# Shaping a nanobody against a DUF4347 protein

The target was a DUF4347 domain-containing protein from Microbacteriaceae, possibly a single domain of it. Its binding site consisted mostly of loops, which mixed aromatic rings and prolines with polar groups, along with a few helix and strand residues.

Target sequence: MSIKPVMRELRQAVLDGMRHTDLKLSQLTTNLDNHLDSIVRAVRDVDTFDADSVSDATARGWLGDIIARRGRRTDAGWHFLPKRDRDAAAHVPEYPGEYVLDLHGSPQQVQGGDGTMMDASTFADVVRRRTDWDGQTPIRLFSCDTGADPNGFAQQLSNDLGVDVTAPTTPVWSQPNGAPFVTDLDPVTGAPVWPPSGTWVHFSPQNGGRP

Starting nanobody: QVQLQESGGGLVAAGGSLRLSCAASGNILIGYVVGWYRQAPGKERELVASINFLDNTDYADSVKGRFTISRDNAKNTVYLAMASLKPEDTAVYYCAAQKVTPRSFGYLTEDNIDYWGQGTQVTVSS

All structures and binding effects described here were inferred by computation, and none was measured. Residues are numbered sequentially along each chain, without an antibody numbering scheme.

The starting binder met the target through two loops, CDR2 and CDR3. Each variant added one mutation to the best design so far and was compared with that design.

Variant 1. Leucine in place of Phe105, in CDR3, appeared inconsequential for predicted binding. The phenylalanine had rested against the target's Trp173, Phe181 and Pro192. Leucine kept those partners, reached Gln175 and made a backbone hydrogen bond with Ser174. This hydrophobic patch apparently did not require a ring, but the added contacts brought no advantage, and phenylalanine stayed.

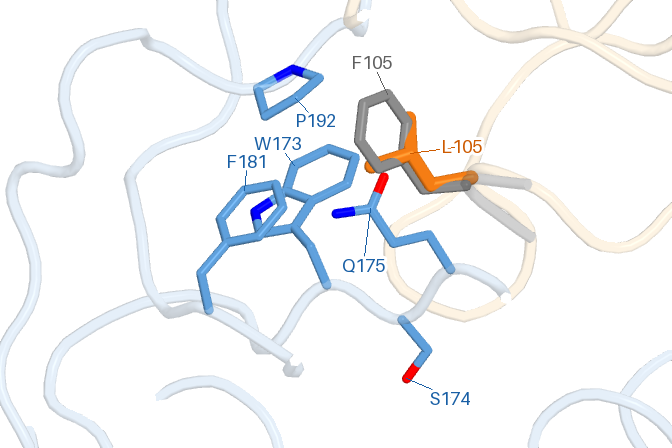
Leucine (orange) in place of Phe105 (gray), with the target's Trp173, Ser174, Gln175, Phe181 and Pro192 in blue. In every panel, a dashed line is a polar contact in that particular model; only those that persist from model to model count as bonds in the text.

Variant 2. The binder with glutamine in place of Pro102, in CDR3, kept its predicted affinity. Glutamine lay against the target's Pro171, Trp173 and Leu185 as proline had, although a backbone hydrogen bond to Ser174 disappeared. Neither that bond nor proline's rigidity seemed essential. The mutation was not carried forward.

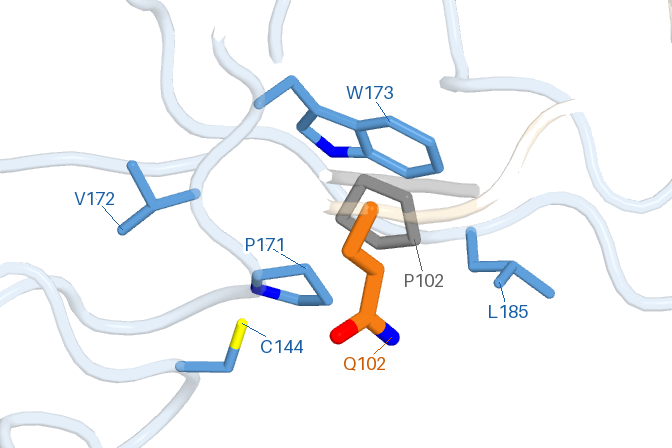
Glutamine in place of Pro102, near the target's Pro171, Trp173 and Leu185.

Variant 3. When isoleucine went into the binder in place of Phe105, modelled affinity held. Like leucine, it preserved the hydrophobic contacts, touched the target's Gln175 and bonded to the backbone of Ser174, while the binder's Pro102 lost its own bond to that serine. Exchanging one sizeable hydrophobic side chain for another seemed to matter little, and the starting design remained the best so far.

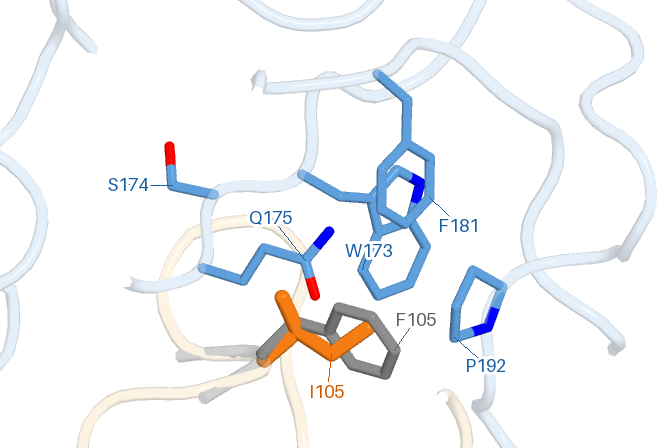
Isoleucine in place of Phe105, beside the target's Trp173, Ser174, Phe181 and Pro192.

Variant 4. As for histidine in place of Thr101, in CDR3, predicted binding stayed about where it was. Both side chains only grazed the target's Trp173, which may explain the indifference. New hydrogen bonds from the binder's Asn56 and Phe105 to the target backbone brought no evident benefit, and threonine was retained.

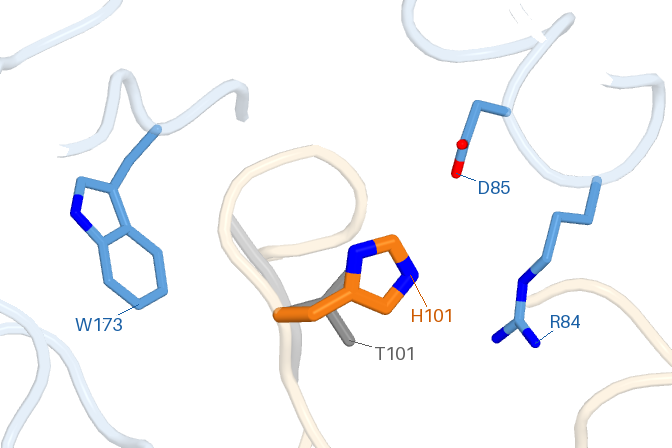
Histidine in place of Thr101, with the target's Arg84, Asp85 and Trp173.

Variant 5. With isoleucine in place of Val100, in CDR3, the modelled interface was plausibly as stable as before. Valine had skimmed the target's Trp173, Gly190 and Ala191, and isoleucine skimmed the first two. Elsewhere, the binder's Asn112 met the target's Arg84. One extra carbon apparently did little to firm up the loose contact, so valine stayed.

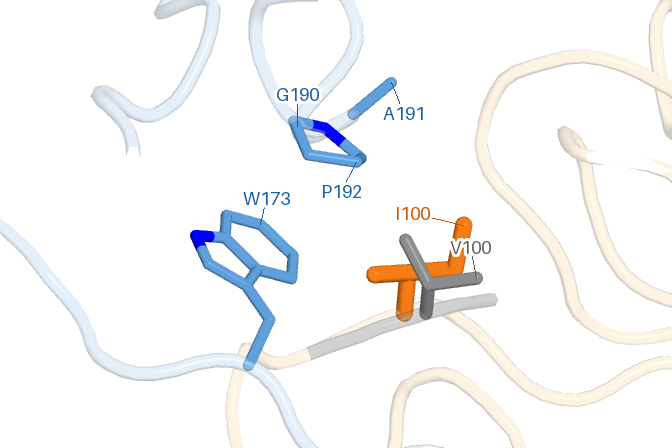
Isoleucine in place of Val100, near the target's Trp173, Gly190, Ala191 and Pro192.

Variant 6. Alanine in place of Phe105 appeared beneficial to predicted binding. Its methyl group still touched the target's Trp173 and Phe181 but no longer reached Pro192. Its backbone bonded to the target's Ser174, though leucine and isoleucine had done that without any gain. More telling were the neighbours: the binder's Phe53 now met the target's Phe181, and the binder's Arg103 and Asn56 bonded to the target backbone at Val172 and Pro176, respectively. The binder's Pro102 lost its bond to Ser174. Removing bulk may have let both loops settle against the target, and this became the best design so far.

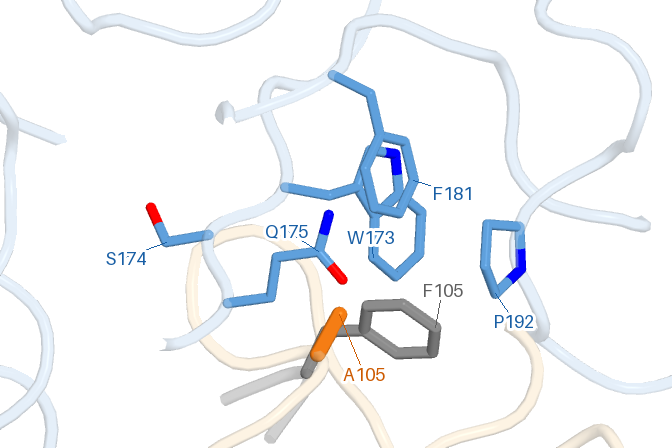
Alanine in place of Phe105, with the target's Trp173, Ser174, Phe181 and Pro192.

Variant 7. The binder with phenylalanine in place of Ser104, in CDR3, gained a great deal of predicted affinity. Serine had merely brushed the target's Ser174, whereas the ring lay against Asp85, Ala88 and His104 of the target, probably covering a surface that serine was too short to reach. Among the nearby adjustments, the binder's Arg103 took over a backbone bond to Ser174 from its fellow CDR3 residue Gly106. The binder's Tyr107 also bonded to the target's His91, and the binder's Val100 reached the target's Pro192. The mutation was kept alongside Ala105.

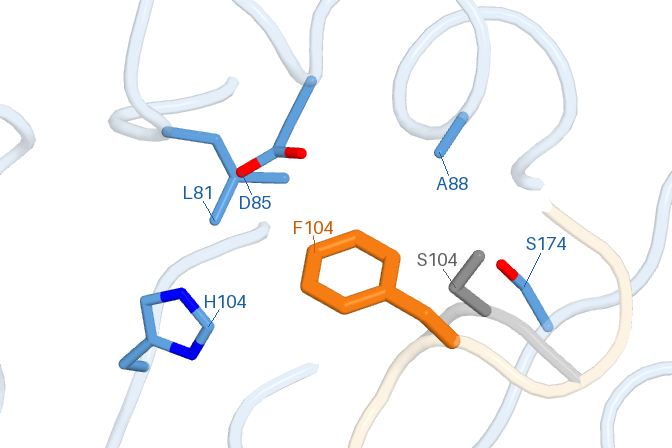
Phenylalanine in place of Ser104, among the target's Leu81, Asp85, Ala88 and His104.

Variant 8. When valine went into CDR3 in place of Tyr107, computed affinity fell sharply. Tyrosine had spanned the target's Ala88, His91, Ser174, Gln175 and Pro176, hydrogen bonding to His91, Ser174 and the backbone of Gln175. Valine, short and without a hydroxyl, managed only a glancing touch on Pro176. The binder's Asp58, Arg103 and Phe104 lost contacts too, suggesting that the tyrosine helped seat the wider interface. It was retained.

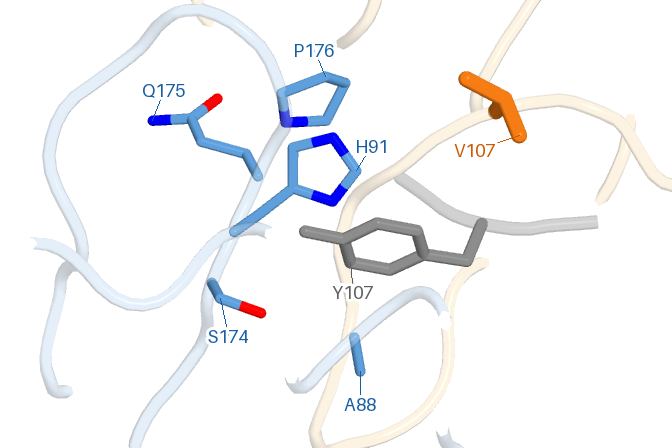
Valine in place of Tyr107, with the target's Ala88, His91, Ser174, Gln175 and Pro176.

Variant 9. When it came to leucine in place of Asn52, in CDR2, predicted binding got much worse. Asparagine had hydrogen bonded to the target's Gln175, which a leucine side chain cannot do, and the replacement scarcely reached Pro176. The binder's Leu54 came away from the target's Phe181, and the binder's Tyr107 lost its bond to the target's His91. The binder's Asn56 traded packing on Gln175 for a hydrogen bond, apparently without making up the loss. Asn52 stayed.

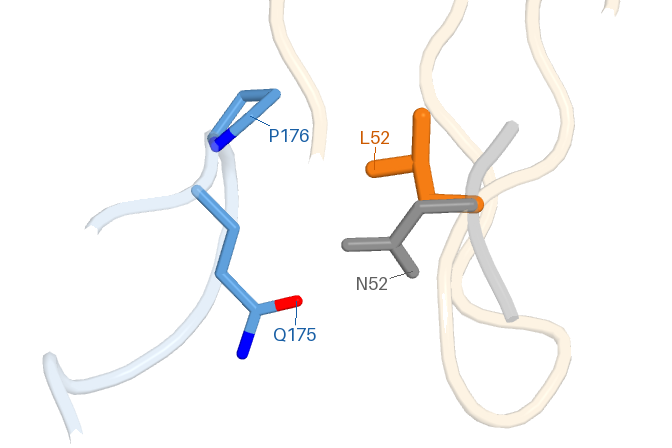
Leucine in place of Asn52, near the target's Gln175 and Pro176.

Variant 10. With serine in place of Thr101, the predicted interface was plausibly just as stable. Serine made the same faint contact with the target's Trp173, and nothing shifted elsewhere. Together with the histidine result, this suggested a side chain with little part in binding. The mutation was not adopted.

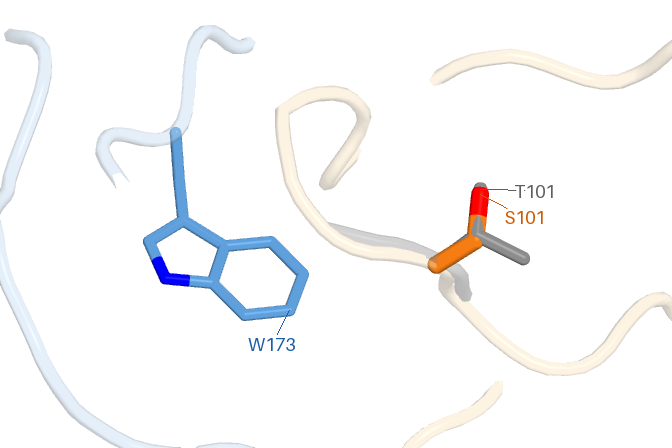
Serine in place of Thr101, beside the target's Trp173.

Variant 11. Glycine in place of Asn56, in CDR2, appeared detrimental to modelled binding. Asparagine had lain along the target's Gln175 and Asn177 and hydrogen bonded to the latter's backbone. Glycine left only a trace of contact with Gln175, and the bond between the binder's Tyr107 and the target's His91 also went. Losing the amide, and perhaps loosening the loop, could account for the drop. Asparagine was kept.

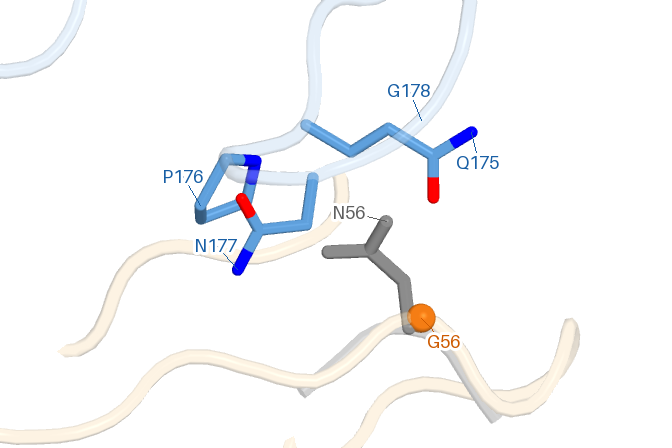
Glycine in place of Asn56, along the target's Gln175, Pro176, Asn177 and Gly178.

Variant 12. The binder with aspartate in place of Asn52 lost much of its predicted affinity. The hydrogen bond to the target's Gln175 vanished, aspartate found no lasting partner, and the binder's Asn56 lost its packing on Gln175 and its bond to Asn177. Aspartate has nearly the shape of asparagine, but it is charged and its side chain cannot donate a hydrogen bond. Read with the leucine result, this pointed to a need for the neutral amide, which stayed.

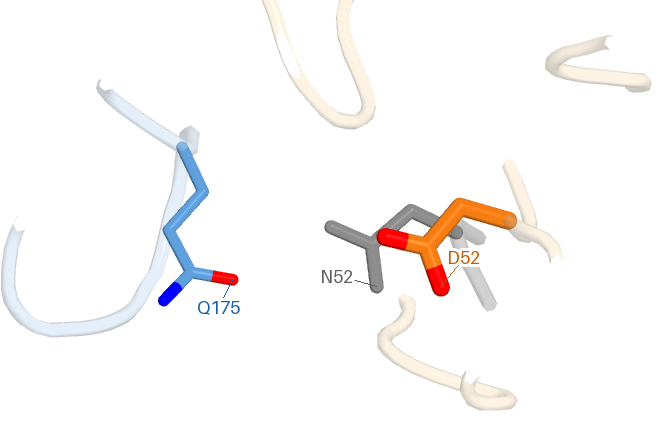
Aspartate in place of Asn52, near the target's Gln175.

Variant 13. When leucine was put in place of Phe104, expected affinity fell. Of the ring's target partners, Asp85, Ala88 and His104, leucine kept only Ala88. The binder's Pro102 also left the target's Pro171, and the binder's Tyr107 lost its bond to the target's Ser174. With serine and leucine both behind phenylalanine, a broad, flat ring seemed to offer more than hydrophobicity alone. Phenylalanine remained.

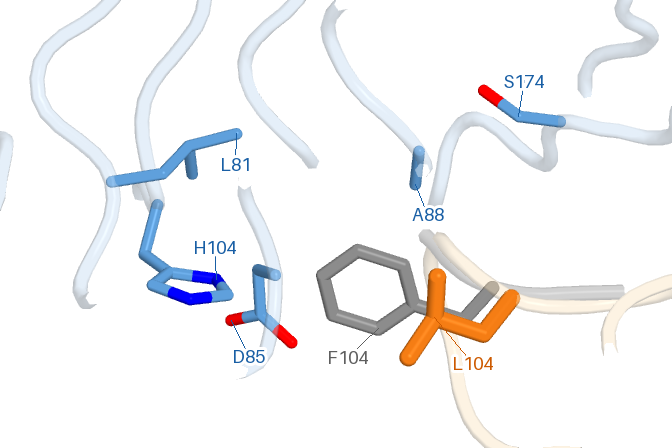
Leucine in place of Phe104, among the target's Leu81, Asp85, Ala88 and His104.

Variant 14. As for tyrosine in place of Val100, predicted binding got better. Valine by now rested on the target's Trp173 and Pro192, and tyrosine had the same partners, so the contacts alone did not explain the gain. Aromatic rings often sit well against tryptophan and proline, and this one may have covered them more fully. It joined Phe104 and Ala105 in the best design so far.

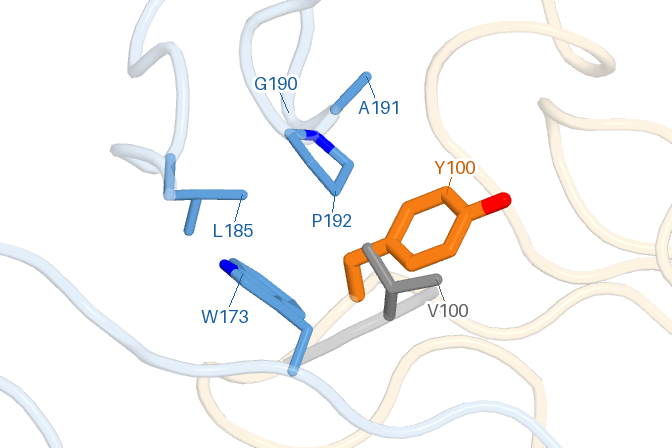
Tyrosine in place of Val100, with the target's Trp173, Leu185 and Pro192.

Variant 15. With leucine in place of Ala105, the modelled interface was plausibly less stable. Leucine kept alanine's contacts and added the target's Gln175 and Pro192, yet the binder's Phe53 lost the contact with the target's Phe181 that had arrived with alanine. A larger side chain here may have touched more of the target at its neighbour's expense. Alanine stayed.

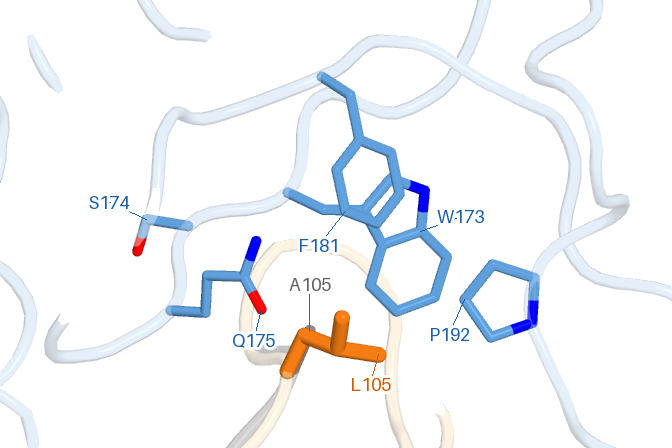
Leucine in place of Ala105, beside the target's Trp173, Gln175, Phe181 and Pro192.

Variant 16. Tryptophan in place of Tyr100 appeared highly detrimental to predicted binding. It kept the target's Trp173 and Pro192 and added Ala191, while the binder's Asn56 and Arg103 gained hydrogen bonds. However, the binder's Phe53 and Pro102 came away from the target's Phe181 and Pro171, respectively. The double ring may have been too large to fit without disturbing the surrounding packing, and tyrosine was retained.

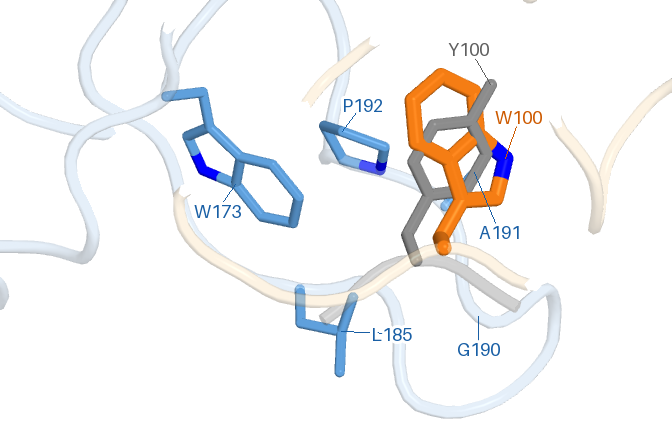
Tryptophan in place of Tyr100, with the target's Trp173, Ala191 and Pro192.

The best design overall was variant 14, with tyrosine in place of Val100, phenylalanine in place of Ser104 and alanine in place of Phe105. It was predicted to bind far better than the starting nanobody, and its interface was modelled with confidence.

Final nanobody: QVQLQESGGGLVAAGGSLRLSCAASGNILIGYVVGWYRQAPGKERELVASINFLDNTDYADSVKGRFTISRDNAKNTVYLAMASLKPEDTAVYYCAAQKYTPRFAGYLTEDNIDYWGQGTQVTVSS

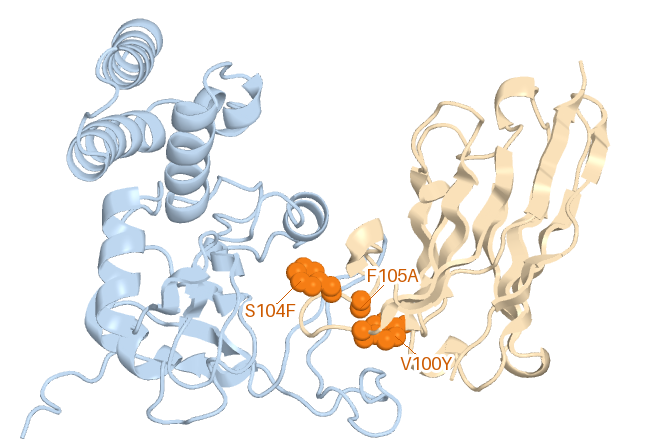
The final complex, with the target in pale blue, the binder in pale orange and the binder's Tyr100, Phe104 and Ala105 side chains as orange spheres.

The predictions favored a CDR3 with aromatic rings in particular places. On the binder, Phe104 covered the target's Asp85, Ala88 and His104, Tyr107 bridged the target's His91 and the loop around Gln175, and Tyr100 rested on the target's Trp173 and Pro192. Binder position 105 did best with a small alanine. In CDR2, the predictions favored asparagines at 52 and 56, hydrogen bonding to the target's Gln175 and Asn177. The binder's Arg103, salt-bridged to the target's Asp102, and its hydrophobic Phe53 and Leu54 also formed part of the interface, though none was varied. Positions 101 and 102 tolerated the mutations tried.

The changes to avoid, by these predictions, were aliphatic replacements for the rings at 104 and 107, loss of either CDR2 amide, bulk at 105 and tryptophan at 100. Extra contacts at one position were a poor guide to predicted binding when neighbouring residues lost theirs.